The site on para-aminobenzoate synthase glutamine amidotransferase component II mixes aromatic and aliphatic side chains with hydroxyls, charged groups and loop backbone. A binder has to cover the nonpolar surface without stripping water from polar groups that it cannot partner. All structures and outcomes here are computed predictions, and none comes from an assay.

Target sequence: MKKILFIDNYDSFSYTIIYYLKELSFECKVIKNDGFKKAKELEKFDFTHLIISPGPHSPKESKLSLKAIKYFKKNKKILGICLGHQCIAEIFGGRVSKMQNPMHGKISKLYFKKDPIFKGIKKEIEICLYHSLHISSMPEKCKILAHNSENIIMAIKHKKYPIYGLQFHPEAVLTQKGKKILKNFMKL

Starting minibinder, 64 residues: MSEKEKERRKELVRIARKQIRFFKELGLIEDDEQEEDIVKNLAIHQGGSEEEIRKLIKEVREEL

In silico complex, binder last:
């Protein structure tokens, strides 16, 4: 049975993601990134999928979000969105840096490689961006799944474990096929 | 505005209203600061104006 532990980095977009997961018939156990001190404490929750929300600041301030990715990397399917995507990059040895031109509600085109997370999506889609940081150096243990028209990294996947990062917001109404991408992750 | 654009706009408003109802159920539109964050979030993601979103929040808040 597929169950979600959702770590909220104190972001208003978190509940939009939770809304769409509920629409797809997936209920979330929601905790805050400072609700527990150690990732080991999260073992008491019964979950198969871990989702890390968008959020303010950078991976270094993401507390439990970073710890949980590292702790559960071998045992859970993991999705990081925006800040969560950046946390995944950081944990696996990549670098996250400030963008020269921050994105605030910008629409961009997504170019992606064949992968289960994009199943049923046949052509480039429009995506919604709201971020000031980006992956400036890829972690060696991950591969790039997608980029936008400005060649900014938009999706990554761990080479060994089912761990995905999305820089864009699949919960945004203006992100085409966003619910499909969330559903595909949940089918893993 | 074309027929297709009008229909898309109605769908976006419908989706926004459903999300606002969900936020109300969670107690997330009770505080002015929380409401302003939600207004900005929805305006960015729905492509609507902040004024339009505030009107939708007021309508949902007044529902029983």
């Amino acid at each position: 049975m597929k169950k979600i532990l959702f770590i909220d980095n104190y972001d208003s977009f978190s509940y939009t993601i939770i809304y769409y997961l509920k629409e797809l018939s997936f209920e979330c156990k929601v905790i805050k990134n400072d609700g527990f001190k150690k990732a080991k404490e999260l073992e008491k929750f019964d979950f198969t999928h871990l989702i890390i929300s968008p959020g303010p600041h950078s991976p270094k301030e993401s507390k439990l979000s970073l710890k949980a990715i590292k702790y559960f990397k071998k045992n859970k399917k993991i999705l990081g969105i925006c800040l969560g995507h950046q946390c995944i990059a950081e944990i696996f040895g990549g670098r996250v840096s400030k963008m020269q031109n921050p994105m605030h509600g910008k629409i961009s085109k997504l170019y992606f490689k064949k992968d289960p997370i994009f199943k049923g999506i046949k052509k480039e889609i429009e995506i919604c961006l709201y971020h000031s940081l980006h992956i400036s150096s890829m972690p060696e243990k991950c591969k790039i799944l997608a980029h936008n028209s400005e060649n900014i990294i938009m999706a990554i996947k761990h080479k060994k474990y089912p761990i995905y990062g999305l820089q864009f917001h699949p919960e945004a109404v203006l992100t085409q096929k966003g619910k499909k991408i969330l559903k595909n992750f949940m089918k893993l | 505005m074309s027929e297709k654009e009008k229909e898309r706009r109605k769908e976006l408003v419908r989706i926004a209203r459903k999300q606002i109802r969900f936020f109300k159920e969670l107690g997330l539109i009770e505080d002015d600061e929380q409401e302003e964050d939600i207004v900005k979030n929805l305006a960015i993601h729905q492509g609507g104006s902040e004024e339009e979103i505030r009107k939708l929040i007021k309508e949902v808040r007044e529902e029983l």

Each candidate makes one swap in the template, the best binder so far. The first template is the starting design, which cannot be placed on the target with confidence.

## Candidate 1: position 22

The swap is F to A at position 22, in the binder's first helix, where the ring's contacts are uncertain. The candidate is predicted to bind worse and is dropped. Its placement is also unreliable, so no contact explains the loss.

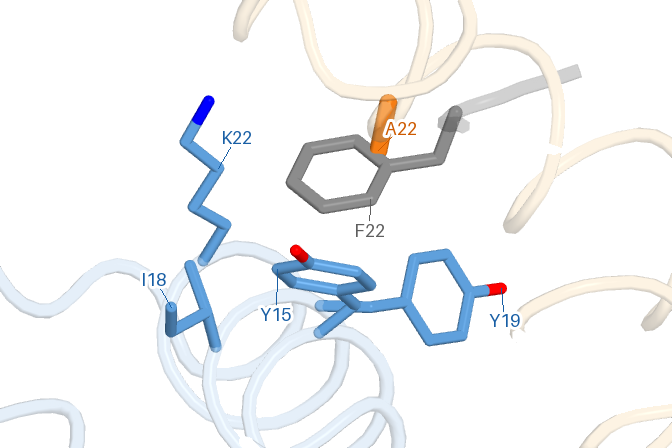
F to A at position 22, with the old side chain gray, the new one orange, and target Y15, I18, Y19 and K22 blue. Throughout, dashed lines are the polar contacts of just the one model drawn; the text goes by what most predictions agree on, which may be fewer bonds.

## Candidate 2: position 22

F to N at position 22 trades the same ring for a small polar amide. The predicted effect is negative, and the template stands. The pose remains unsettled, though both results suggest that nonpolar bulk matters here.

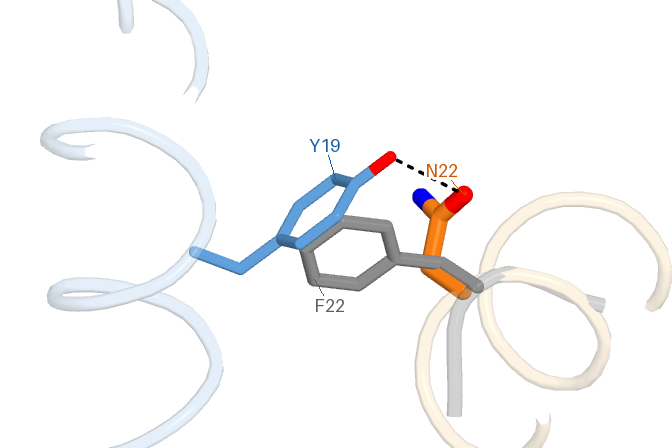
F to N at position 22 near target Y19, with the old binder laid onto the new pose.

## Candidate 3: position 47

G to M at position 47 adds a side chain to a binder loop residue with no known partners. Predicted binding is about the same, so glycine stays. Methionine does not settle how the binder docks.

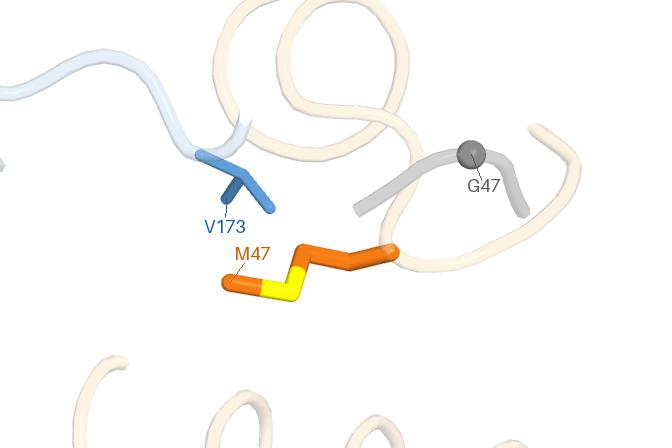
G to M at position 47 near target V173, with the old binder superimposed on the new pose.

## Candidate 4: position 26

L to I at position 26 moves a side-chain branch in the first helix, where contacts are still undefined. The prediction hardly changes, and leucine is retained. Without a trustworthy pose, the packing of the two isomers cannot be compared.

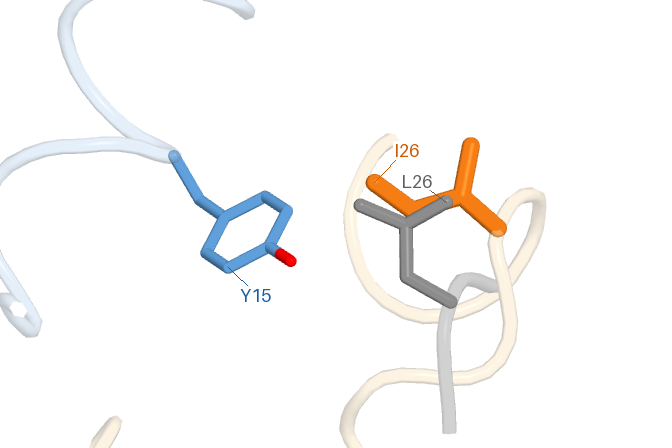
L to I at position 26, shown with target Y15.

## Candidate 5: position 18

K to Y at position 18 replaces a flexible, charged first-helix residue, its partners unknown, with an aromatic one. This is a poorer predicted binder and is set aside. The docking is too uncertain to say why.

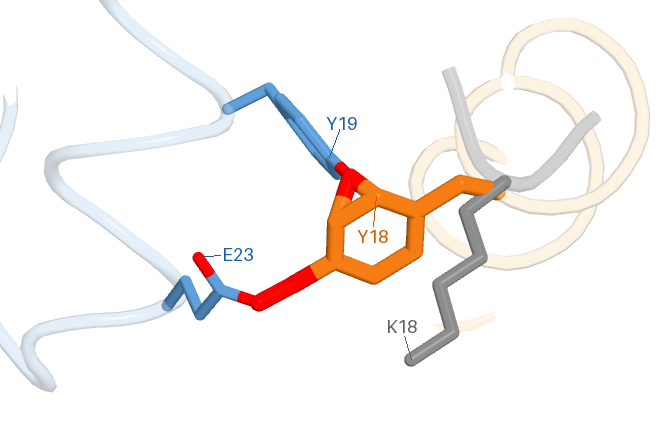
K to Y at position 18, shown with target Y19 and E23.

## Candidate 6: position 22

F to W at position 22 enlarges a ring whose contacts remain unresolved. The swap is predicted to weaken binding and is discarded. No dependable pose emerges, but losses with both smaller and larger residues suggest a preference for phenylalanine's size and shape.

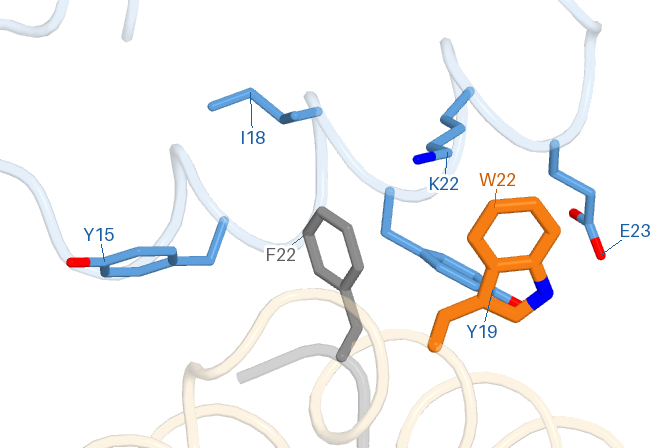
F to W at position 22, shown with target Y15, I18, Y19, K22 and E23.

## Candidate 7: position 46

Q to N at position 46 shortens a second-helix amide that has no assignable contacts. The candidate is predicted to bind better and becomes the template. The binder now has a credible pose, with its N46 resting against target V173. The shorter side chain may fit more easily beside that target loop.

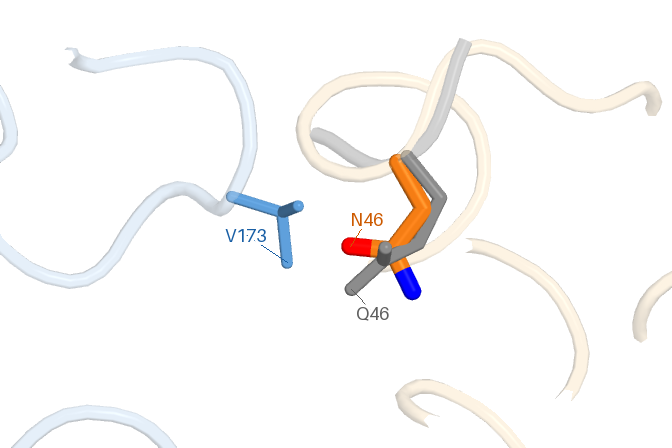
Q to N at position 46, shown with target V173.

## Candidate 8: position 22

F to A at position 22 returns on the new template, where the ring lies against target I18, Y19 and K22. The modelled interface deteriorates, so phenylalanine stays. With alanine the placement becomes uncertain again, probably because a methyl group cannot cover this patch of target helix.

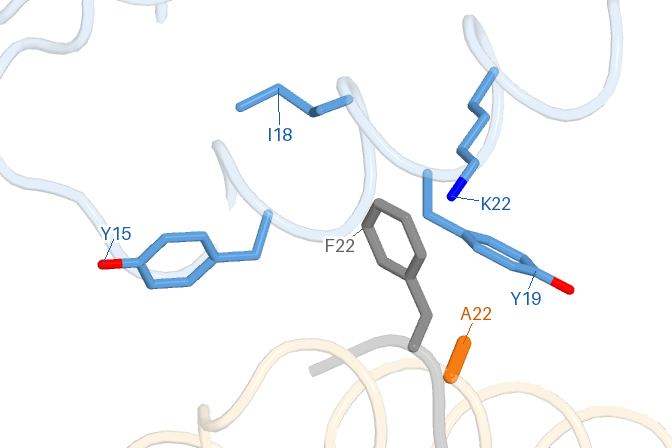
F to A at position 22, shown with target Y15, I18, Y19 and K22.

## Candidate 9: position 41

N to H at position 41 alters a second-helix residue that hydrogen-bonds to target S12 and touches target F13. The predicted effect is neutral, and the template is unchanged. Histidine touches both but loses the hydrogen bond, while binder K18 gains contact with target Y19. These changes may offset each other.

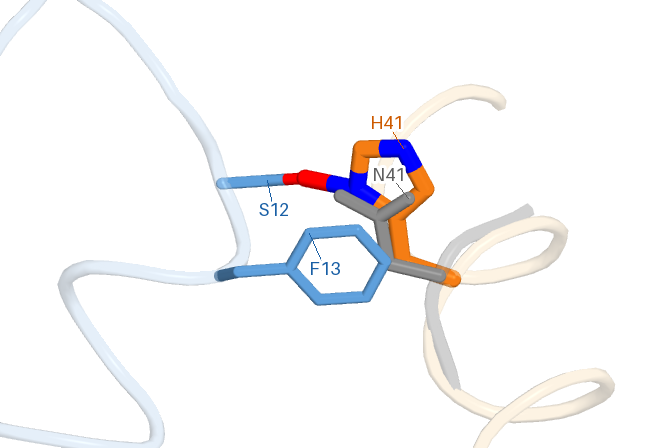
N to H at position 41, shown with target S12 and F13.

## Candidate 10: position 40

K to Y at position 40 changes a second-helix residue with no persistent target contact. The result is a poorer predicted binder and is not kept. Confidence in the pose disappears, which the lysine's contacts do not explain.

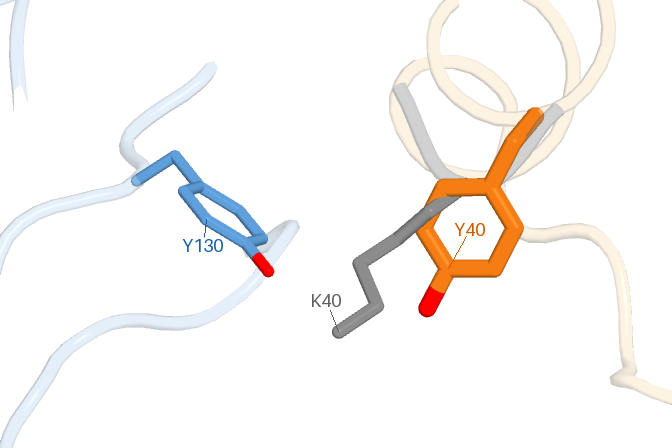
K to Y at position 40, shown with target Y130.

## Candidate 11: position 19

Q to V at position 19 removes a first-helix amide that leans on target Y19 and hydrogen-bonds to target Y20. Predicted binding holds level, and glutamine remains. Valine still meets target Y19, but the hydrogen bond goes, as does the contact between binder H45 and target H169. Neither appears essential in this template.

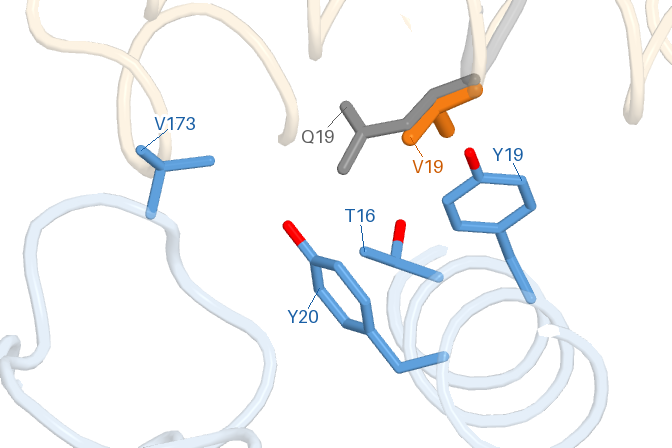
Q to V at position 19, shown with target T16, Y19, Y20 and V173.

## Candidate 12: position 45

The swap is H to L at position 45, in the second helix. Histidine sits among target F13, H169, E171 and A172, and its backbone hydrogen-bonds to that of target L174. The modelled interface improves greatly, and leucine enters the template.

Leucine contacts target F13, T16, E171 and A172, though not H169, and its backbone now bonds to the backbones of both V173 and L174. Binder K18 also reaches target Y19, and binder I44 reaches target F13. A nonpolar side chain probably costs less to bury here than a polar imidazole, and may let the main chain sit better against the target loop.

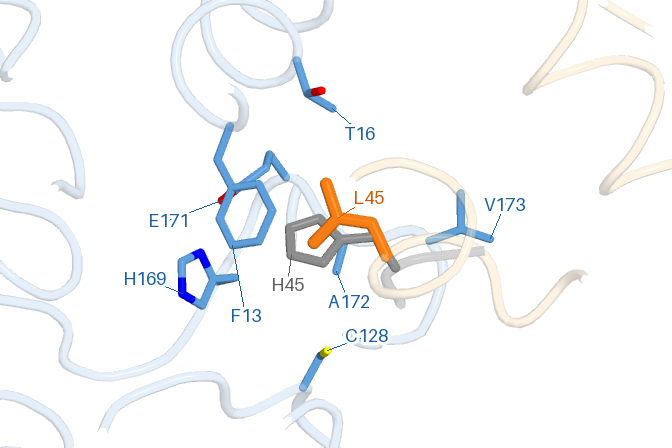
H to L at position 45, shown with target F13, T16, C128, H169, E171, A172 and V173.

## Candidate 13: position 41

N to Q at position 41 lengthens an amide that touches target S12 and F13 and hydrogen-bonds to the S12 backbone. There is little predicted change, so asparagine stays. Glutamine keeps that bond and the F13 contact, and adds a hydrogen bond to target T16 while losing the packing on S12. The new bond may only repay the cost of ordering a longer side chain.

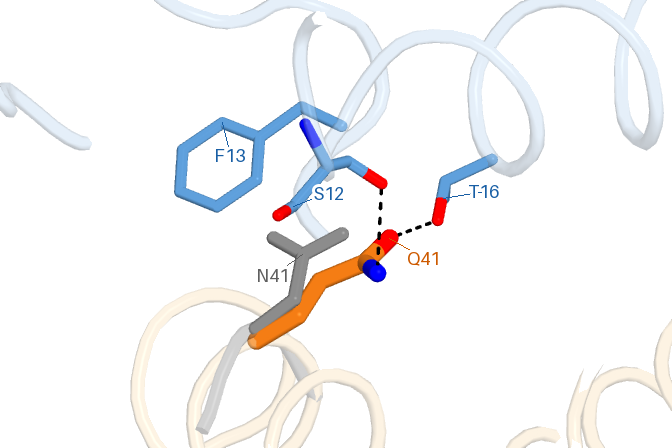
N to Q at position 41, shown with target S12, F13 and T16.

## Candidate 14: position 28

L to V at position 28 trims a binder loop residue that rests on target Y15. The swap is predicted to strengthen binding and is carried forward. Valine keeps that contact, binder I38 joins it on Y15, and binder L45 gains target H169. The smaller residue plausibly lets the second helix settle closer.

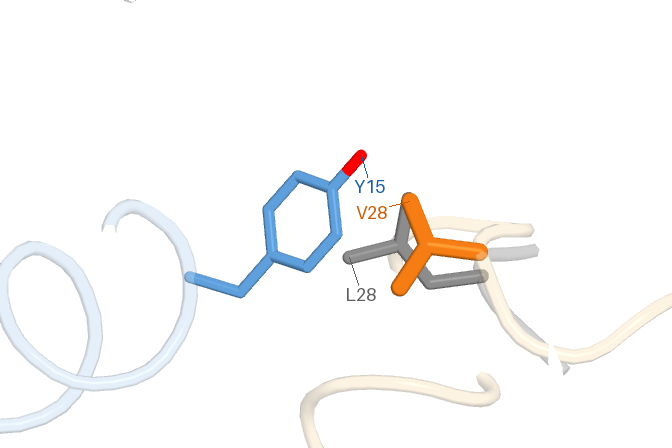
L to V at position 28, shown with target Y15.

## Candidate 15: position 41

N to H at position 41 recurs, now in a template with L45 and V28. The asparagine hydrogen-bonds to target S12 and touches target F13. This candidate is predicted to bind worse and is dropped. Histidine preserves both interactions, but binder I44 loses target F13 and binder L45 loses target H169. Since the swap was neutral earlier, the ring may disturb neighbouring packing that has formed since.

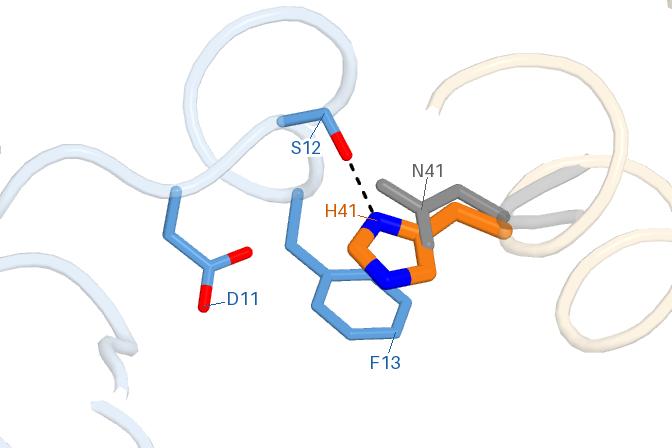
N to H at position 41, shown with target D11, S12 and F13.

## Candidate 16: position 22

F to G at position 22 removes the side chain that covers target I18, Y19 and K22. The predicted effect is strongly negative, and the template stands. Glycine only grazes target Y19, and binder K18, I38 and L45 lose their contacts with target Y19, Y15 and H169, respectively. The ring seems to help seat both helices, and glycine may also destabilize the first.

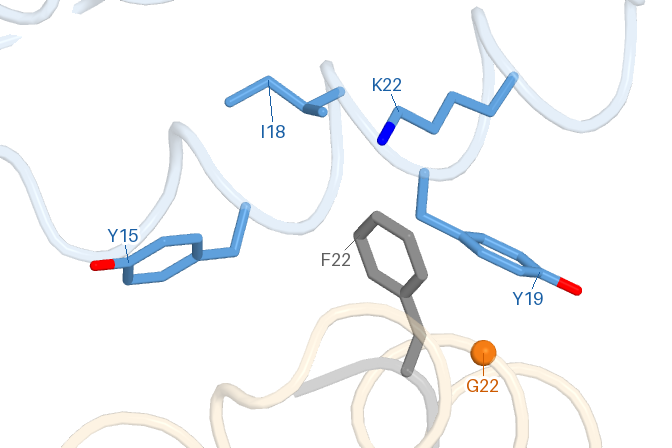
F to G at position 22, shown with target Y15, I18, Y19 and K22.

## Candidate 17: position 39

V to A at position 39 shrinks a second-helix residue that makes no lasting contact with the target. This is a better predicted binder, and the swap is kept. Alanine has no steady partner either, but binder D37 gains a hydrogen bond to target S12. The benefit is probably indirect, since alanine suits a helix better than beta-branched valine does.

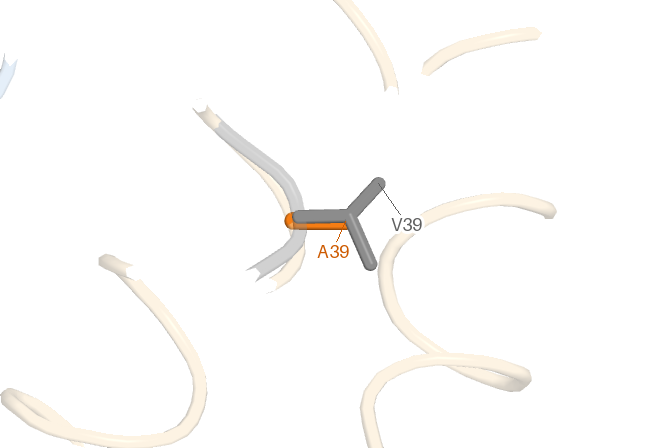
V to A at position 39, with no target residue near enough to draw.

## What the target asks of a binder

Candidate 17 is the best design overall. It carries Q to N at position 46, H to L at position 45, L to V at position 28 and V to A at position 39. It is predicted to bind far better than the start, with a confidently modelled interface.

Final sequence: MSEKEKERRKELVRIARKQIRFFKELGVIEDDEQEEDIAKNLAILNGGSEEEIRKLIKEVREEL

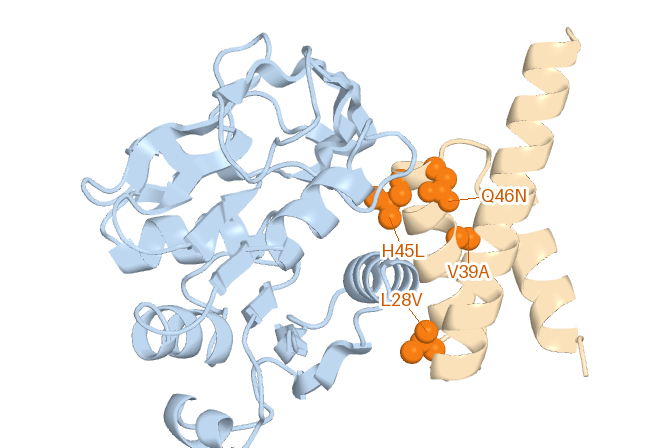
The final complex, with the target pale blue, the binder pale orange and side chains that differ from the start as orange spheres.

The predictions favor two nonpolar anchors: phenylalanine at binder position 22, against target I18, Y19 and K22, and leucine at position 45, between target F13 and T16 and the loop around A172, where it also makes backbone hydrogen bonds. They prefer compact residues nearby, with binder N46 on target V173, binder V28 on target Y15, and alanine at position 39. At position 41 they favor an amide that hydrogen-bonds to target S12, with asparagine and glutamine about equal.

Binder L12 and I15 also cover target V173, binder F23, L26 and I38 surround target Y15, and binder I44 meets target F13 and Y130. Of these, only position 26 is varied, and only while the pose is uncertain, so their individual importance is unknown. Binder position 19 tolerates valine.

The predictions argue against shrinking or enlarging binder F22, against tyrosine at positions 18 and 40, and against histidine at position 45 or, once the surrounding packing is in place, at position 41.